Q: What surface of the target does this antibody Fv cover?

A: Mainly an exposed strand, along with the neighbouring strand and loops, on a Bacillota protein containing a transcriptional coactivator p15 (PC4) C-terminal domain. Every structure and binding outcome here is computed, and none is measured.

Q: The target sequence is: MAEIKYEIIEKIAVLSEKGNWTKEFNKVSWNNRPAKFDLRDWNHEEGKMGKGVTLSDEEARILKEALDKTL

The starting Fv, numbered sequentially along each chain, is: VH: QVQLVQSGAEVKKPGSSVKVSCKASGGTSSIFVIHWVRQAPGQGLEWMGIINIYSGEPYYNQRFKGRVTITADESTSTAYMELSSLRSEDTAVYYCARHKVLTRGGQILDVWGQGTLVTVSS VL: DIVMTQTPLSLSVTPGQPASISCRSSQSLVKKGQLTNLHWYLQKPGQSPQLLIYEVSKRFSGVPDRFSGSGSGTDFTLKISRVEAEDVGVYYCMQFRNLQATFGQGTKLEIK

Backbone model:
């Protein structure tokens, strides 16, 4: 079983914080692949990643439009 | 503790290319992302690009419009910057710098190489 | 591309007096909930640049408290409350966003 490697290349926003966990929007390289947008919980003090999703550039564009119309 | 050691000075003719190296020494696998920045004599800092050493994914300052190629060799912890179609105005000191992602906050350039003078003259 | 414009481009200060350097971005660098990667570097004569202030106002380790940063939107300021001889050099603001970086032109600080 191969280990999942990741690297946060750019931290963009901290959306919320609860205890030692932050919900963040970042650009992340997974398994040495080109970085994608990533929305995910993190515990940086313990070096733990939580649940989240990646977004392609197009998915992020669609999300932006949807948020603009709803918010 | 971590150092970035760059290749030596070079003298080049107009129209040729130069490739500058930047090797991490005394470091660990924590050096993943490198910026390239140049400084012409008596001038300010000009950002050229950034690379993730492990993905090999570069991002460029569009001002160089395909004249710059940034690459990496993960096995040697070395980043490279190649500038083609050299002109006299490309005479500069070329720096590499480590991109550090902060635990809390964003990202900074915390370790810089010693610089590499590239002189373009006939 | 985000253009960073510094003023003044040079200044000459009597030791012990304050100094102020302005940096203006062509687009707002401050958005609610987002990190503002606006940093200040000092390049002393004959040296590589070194980080002074990160994220607008945070002093990097080892930087004296006479250095402070402030700003919002498009306007940012580096202040030195009492200039010392060791502060001579060229000061640069820098922004980083969308895997792109831009430096200001630099401000040369000299001692009278």
């Amino acid at each position: 079983m191969a280990e999942i490697k990741y690297e946060i290349i750019e931290k963009i926003a901290v959306l919320s914080e609860k205890g030692n966990w932050t919900k963040e929007f970042n650009k992340v390289s997974w398994n040495n692949r080109p970085a994608k947008f990533d929305l995910r919980d993190w515990n940086h003090e313990e070096g733990k990643m939580g649940k989240g999703v990646t977004l392609s550039d197009e998915e992020a564009r669609i999300l932006k439009e949807a948020l603009d119309k709803t918010l | 503790q971590v150092q970035l050691v760059q290749s030596g000075a070079e003298v080049k003719k107009p129209g040729s290319s130069v490739k500058v190296s930047c090797k991490a020494s005394g470091g660990t696998s924590s050096i993943f992302v490198i910026h390239w920045v140049r400084q012409a004599p008596g001038q300010g800092l000009e950002w050229m690009g950034i690379i993730n050493i492990y993905s090999g994914e570069p991002y460029y300052n569009q001002r160089f419009k395909g004249r710059v190629t940034i690459t990496a060799d993960e096995s040697t912890s070395t980043a490279y910057m190649e500038l083609s179609s050299l002109r006299s105005e490309d005479t500069a000191v070329y720096y590499c710098a480590r991109h550090k992602v902060l635990t809390r906050g964003g990202q900074i350039l915390d370790v810089w190489g010693q610089g590499t003078l590239v002189t373009v003259s006939s | 591309d985000i253009v960073m414009t510094q003023t003044p481009l040079s200044l000459s200060v009597t030791p012990g007096q304050p100094a102020s350097i302005s940096c203006r971005s062509s687009q707002s660098l401050v958005k609610k909930g987002q990190l503002t990667n606006l940093h200040w570097y000092l390049q002393k004569p004959g040296q590589s640049p070194q980080l002074l202030i990160y994220e607008v106002s945070k002093r990097f380790s080892g930087v004296p408290d006479r250095f402070s940063g402030s700003g919002s939107g498009t306007d940012f300021t580096l202040k030195i409350s009492r200039v010392e001889a060791e502060d001579v050099g060229v000061y640069y603001c820098m922004q980083f966003r969308n895997l792109q970086a831009t430096f200001g032109q630099g401000t040369k600080l000299e001692i009278k």

How do they meet?

A: VH CDR-H3 hydrogen-bonds to target I9 and K11, while CDR-H2 reaches target E7, I9 and the loop around P34. VL CDR-L1 pairs with the backbone of target I12 and V14, and CDR-L3 covers target I9 and E10. Each trial is compared with the reference, the best design so far.

Q: VH R104, in CDR-H3, only grazes target K11. Any binding benefit from R104H?

A: None, it's a predicted liability. No reliable pose emerges, but losing a positive charge may matter on this glutamate-rich surface.

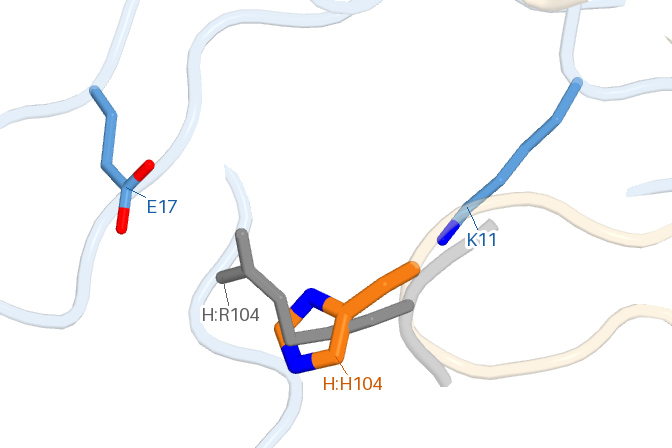
VH R104H beside target K11 and E17, with the old side chain gray, the new one orange and target residues blue. The close-ups each come from a single predicted structure, whose polar contacts are dashed; the description keeps to bonds found in a majority of the models.

Q: Assume VH R104G removes that lightly touching side chain instead. Is binding predicted to drop?

A: Yes, it's predicted to drop, and the pose is again uncertain. Both replacements give up arginine's reach and charge, a plausible shared cause. R104 stays.

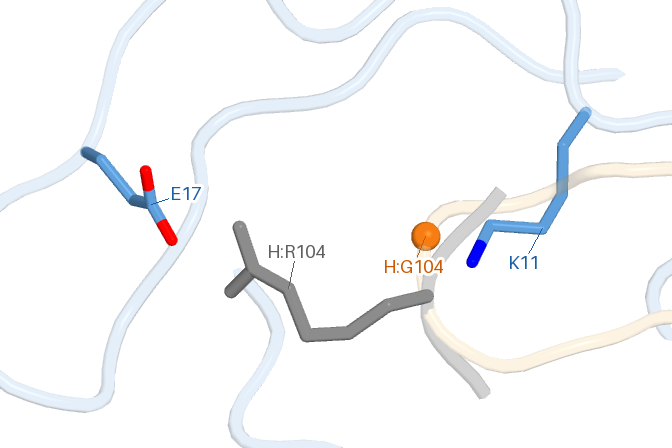
VH R104G, overlaid on the reference pose, with target K11 and E17.

Q: VL L99, in CDR-L3, rests against target I9, and its backbone hydrogen-bonds to target E10. How would you describe the impact of L99H?

A: Negative, the prediction suggests. The variant can't be placed with confidence, though polar histidine may be a poor partner for isoleucine.

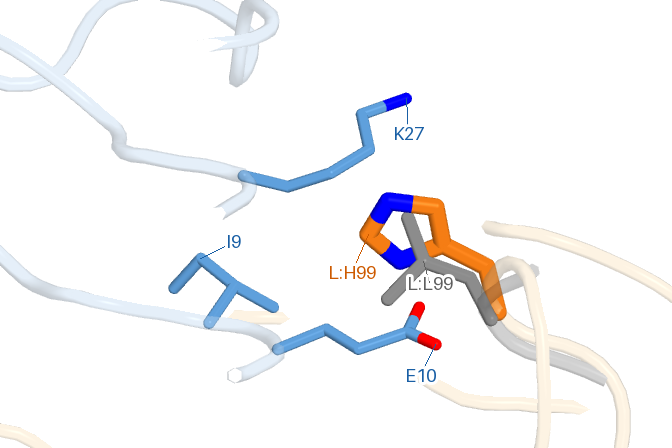
VL L99H, overlaid on the reference pose, with target I9, E10 and K27.

Q: VH Y54, in CDR-H2, brushes target E7 and N32. Does Y54G leave affinity unchanged?

A: No, predicted affinity increases, and this becomes the reference. Glycine makes only faint contact with target N32, so the contacts don't explain the gain. Perhaps the loop settles more easily without a bulky ring.

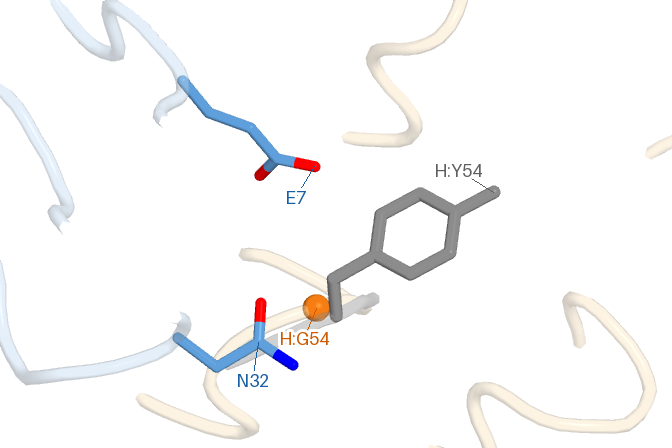
VH Y54G with target E7 and N32.

Q: VH F32, in CDR-H1, has no lasting contact with the target. Any benefit from F32N?

A: Yes, a predicted benefit, and it carries forward. The asparagine lies against target E7 and hydrogen-bonds to it. VH V33 also meets E7, and VH R104 gains a salt bridge to target E45, while VH I31 and V101 lose their packing against target E7 and I9, respectively. The likely advantage is that an amide can donate a hydrogen bond to glutamate, which a phenyl ring cannot.

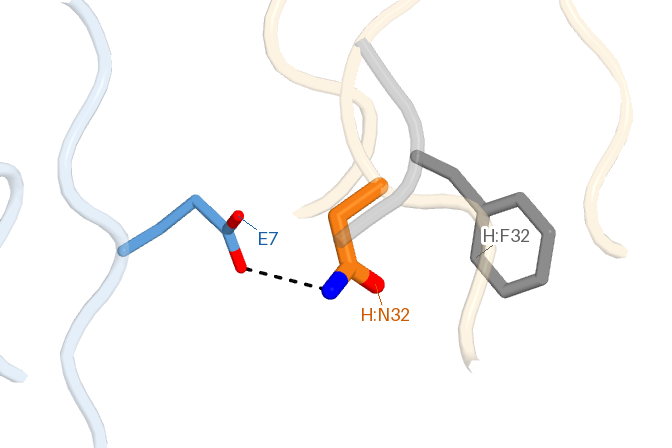
VH F32N with target E7.

Q: VH G106, in CDR-H3, just reaches target K11. If G106A is introduced, is binding expected to drop?

A: Yes, it's expected to drop. Alanine finds no stable contact, and both the VH G105 backbone bond to target K11 and the VH R104 bridge to target E45 disappear. The loop may need a backbone shape that glycine adopts most easily.

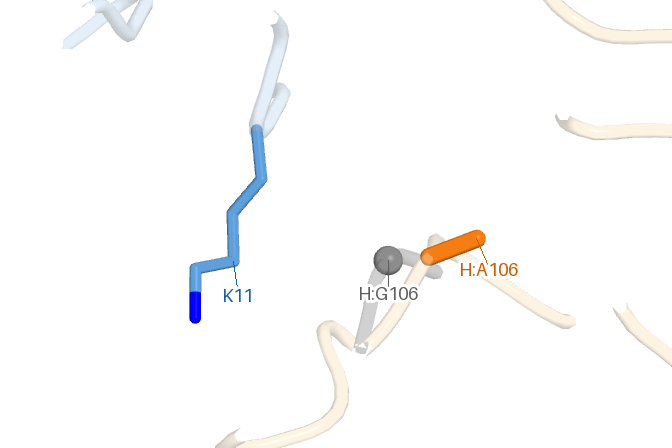
VH G106A with target K11.

Q: In the same loop, VH T103 sits against target H44 and bonds to target K11 through its backbone. What is the impact of T103D?

A: Strongly negative in the prediction, with no dependable pose. Aspartate may fit poorly where threonine packs, and its charge may be unwelcome near the target's glutamates.

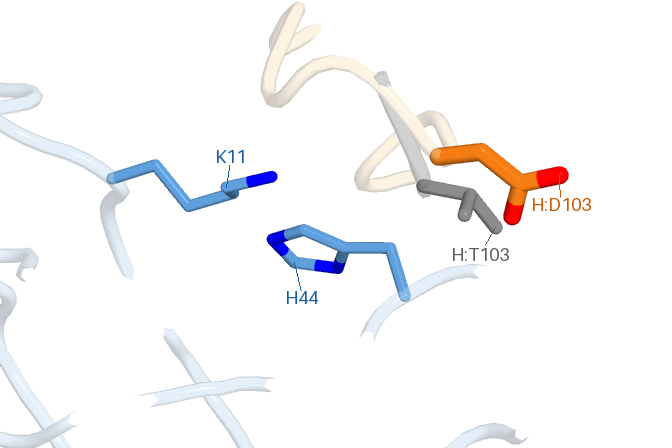
VH T103D, overlaid on the reference pose, with target K11 and H44.

Q: VH Q107, also in CDR-H3, lies along target E10 and hydrogen-bonds to the backbone of target K11. Does Q107G leave affinity intact?

A: No, predicted affinity drops sharply. The new pose is unresolved, but glycine has no side chain to supply either interaction, which probably accounts for the loss.

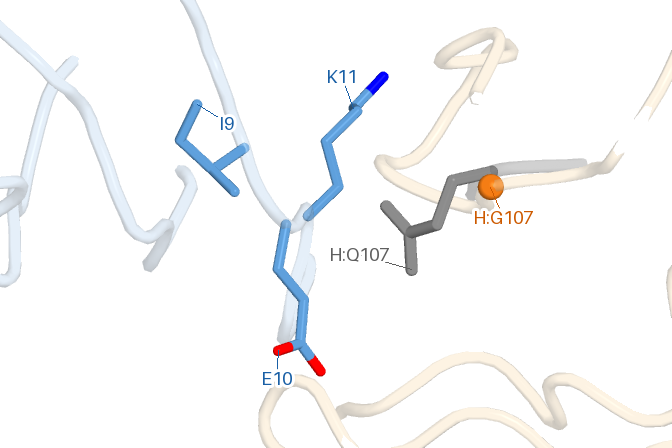
VH Q107G, overlaid on the reference pose, with target I9, E10 and K11.

Q: In the current reference, VH N52 of CDR-H2 contacts target I9 and hydrogen-bonds to target S29. Any benefit from N52T?

A: None, it's predicted to be a major liability. Threonine still touches I9 but loses the S29 bond, and VH S55 comes away from target N32. Its shorter, branched side chain probably can't match the amide's reach.

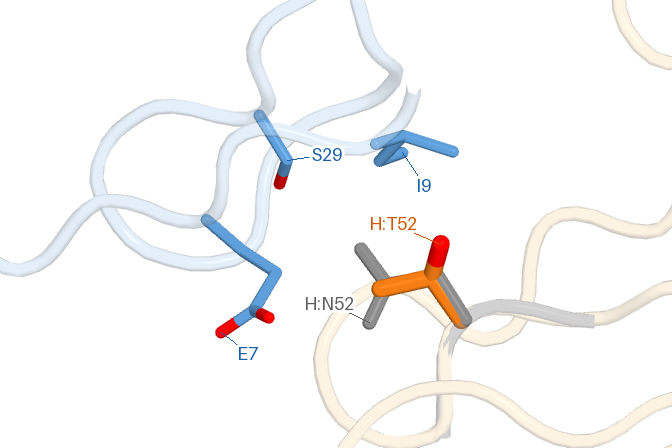
VH N52T with target E7, I9 and S29.

Q: VL L35, in CDR-L1, packs against target K11 and I12 and pairs backbone to backbone with I12. Assume it undergoes L35I. Is binding predicted to drop?

A: No, it's predicted to stay about level, so the reference keeps leucine. Isoleucine makes the same contacts, although VH G105 loses its backbone bond to target K11. Hydrophobic side chains of this size seem to serve about equally.

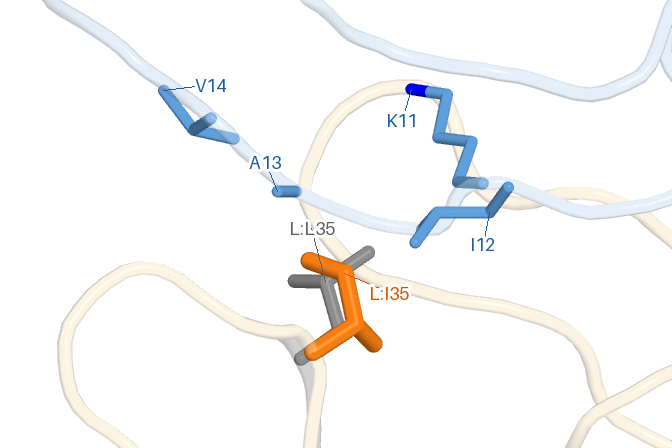
VL L35I with target K11, I12, A13 and V14.

Q: Next door, VL Q34 only skims target I12 and A13 in the reference. How would you describe the impact of Q34F?

A: Positive, as modelled, and the mutation is kept. Phenylalanine packs against both residues, though the salt bridge between VH R104 and target E45 is lost. A nonpolar ring likely suits this hydrophobic patch better than an amide does.

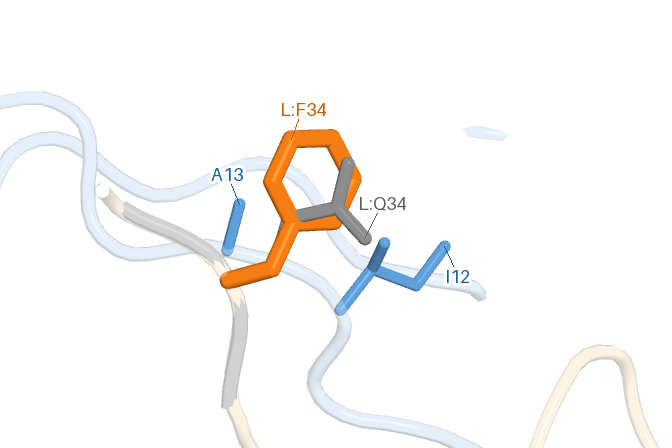
VL Q34F with target I12 and A13.

Q: With VL F34 now covering target I12 and A13, does F34G leave affinity intact?

A: No, computed affinity drops, so phenylalanine stays. Glycine makes no persistent contact, supporting the idea that the ring's packing matters.

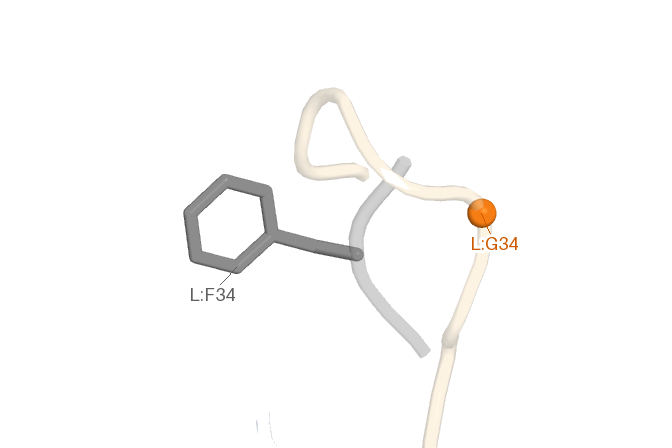
VL F34G, with the reference overlaid on the new pose and no target residue near enough to draw.

Q: VL L35 still lies against target K11 and I12. Any binding benefit from L35W?

A: Yes, a predicted benefit, and it joins the reference. Tryptophan keeps those contacts and the backbone bond, and also reaches target V14. Its broad ring probably covers nonpolar surface that leucine and isoleucine both miss.

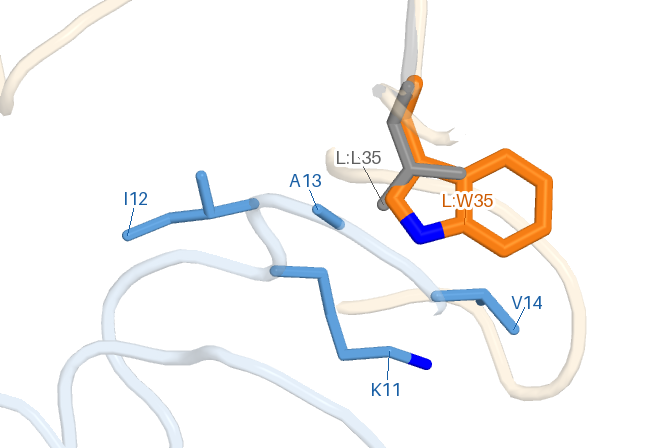
VL L35W with target K11, I12, A13 and V14.

Q: Take VL L99 again, with its side chain on target I9 and its backbone bonded to target E10. Is binding predicted to drop with L99F?

A: Yes, a drop is predicted. Phenylalanine touches target I9, E10, K27 and A35, but the backbone bond goes. VH N52 loses target I9 and S29, VH V33 shifts from target E7 to I9, and VH S55 and V101 pick up target R33 and I9, respectively. The ring may nudge the interface out of its preferred fit, trading hydrogen bonds for packing. Like histidine, it may be a poorer shape here than leucine.

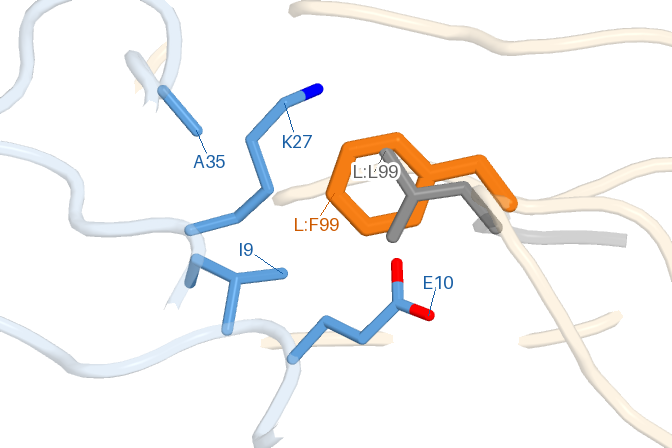
VL L99F with target I9, E10, K27 and A35.

Q: VH G106 still has only glancing contact with target K11. How would you describe the impact of G106K?

A: Heavily negative, by the prediction. Lysine finds no steady partner. The backbone bonds from VH L102 and T103 to target K11 vanish, as does one between VH G54 and target N32. As with alanine, adding a side chain probably distorts CDR-H3.

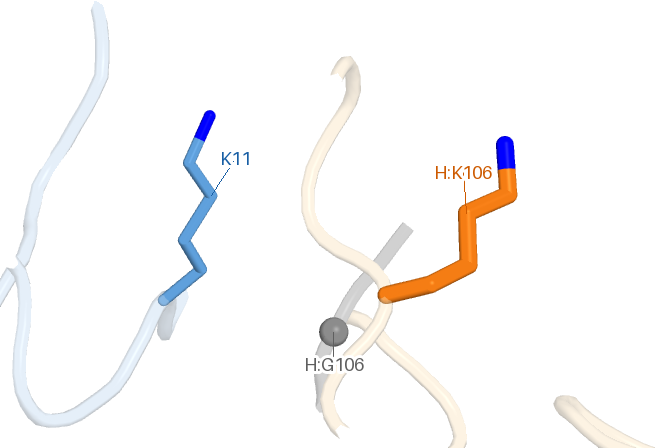
VH G106K with target K11.

Q: Which design ranks best overall?

A: The one combining VH F32N and Y54G with VL Q34F and L35W. It is predicted to bind far better than the start, with a confidently modelled interface. Its sequence is: VH: QVQLVQSGAEVKKPGSSVKVSCKASGGTSSINVIHWVRQAPGQGLEWMGIINIGSGEPYYNQRFKGRVTITADESTSTAYMELSSLRSEDTAVYYCARHKVLTRGGQILDVWGQGTLVTVSS VL: DIVMTQTPLSLSVTPGQPASISCRSSQSLVKKGFWTNLHWYLQKPGQSPQLLIYEVSKRFSGVPDRFSGSGSGTDFTLKISRVEAEDVGVYYCMQFRNLQATFGQGTKLEIK

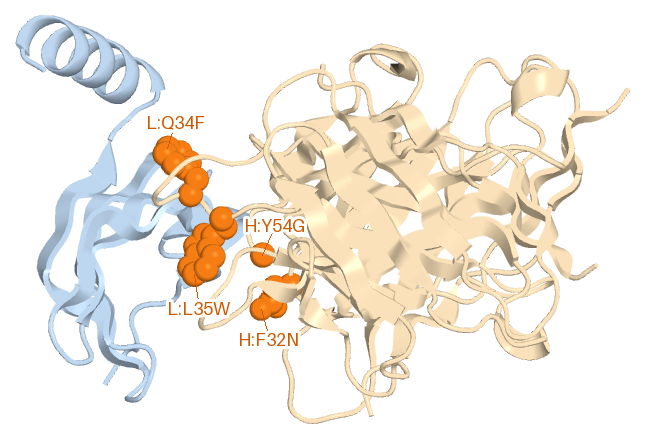
The whole final complex, with the target pale blue, the binder pale orange and side chains that differ from the start as orange spheres.

Q: What does this target want from a binder?

A: The predictions favor hydrogen bonds along the target strand from E7 to V14, with hydrophobic cover at its V14 end. That means amides at VH 32, 52 and 107, facing target E7, S29 and the K11 backbone, respectively, and aromatic rings at VL 34 and 35 over target I12 to V14. They also favor leucine at VL 99 against target I9, glycine over tyrosine at VH 54, and keeping VH T103, R104 and G106 in the loop that holds target K11.

They argue against rings at VL 99, aspartate at VH 103, adding a side chain at VH 106, and trimming those at VH 52, 104 and 107 or VL 34. Extra packing appears most useful where the existing hydrogen bonds survive it.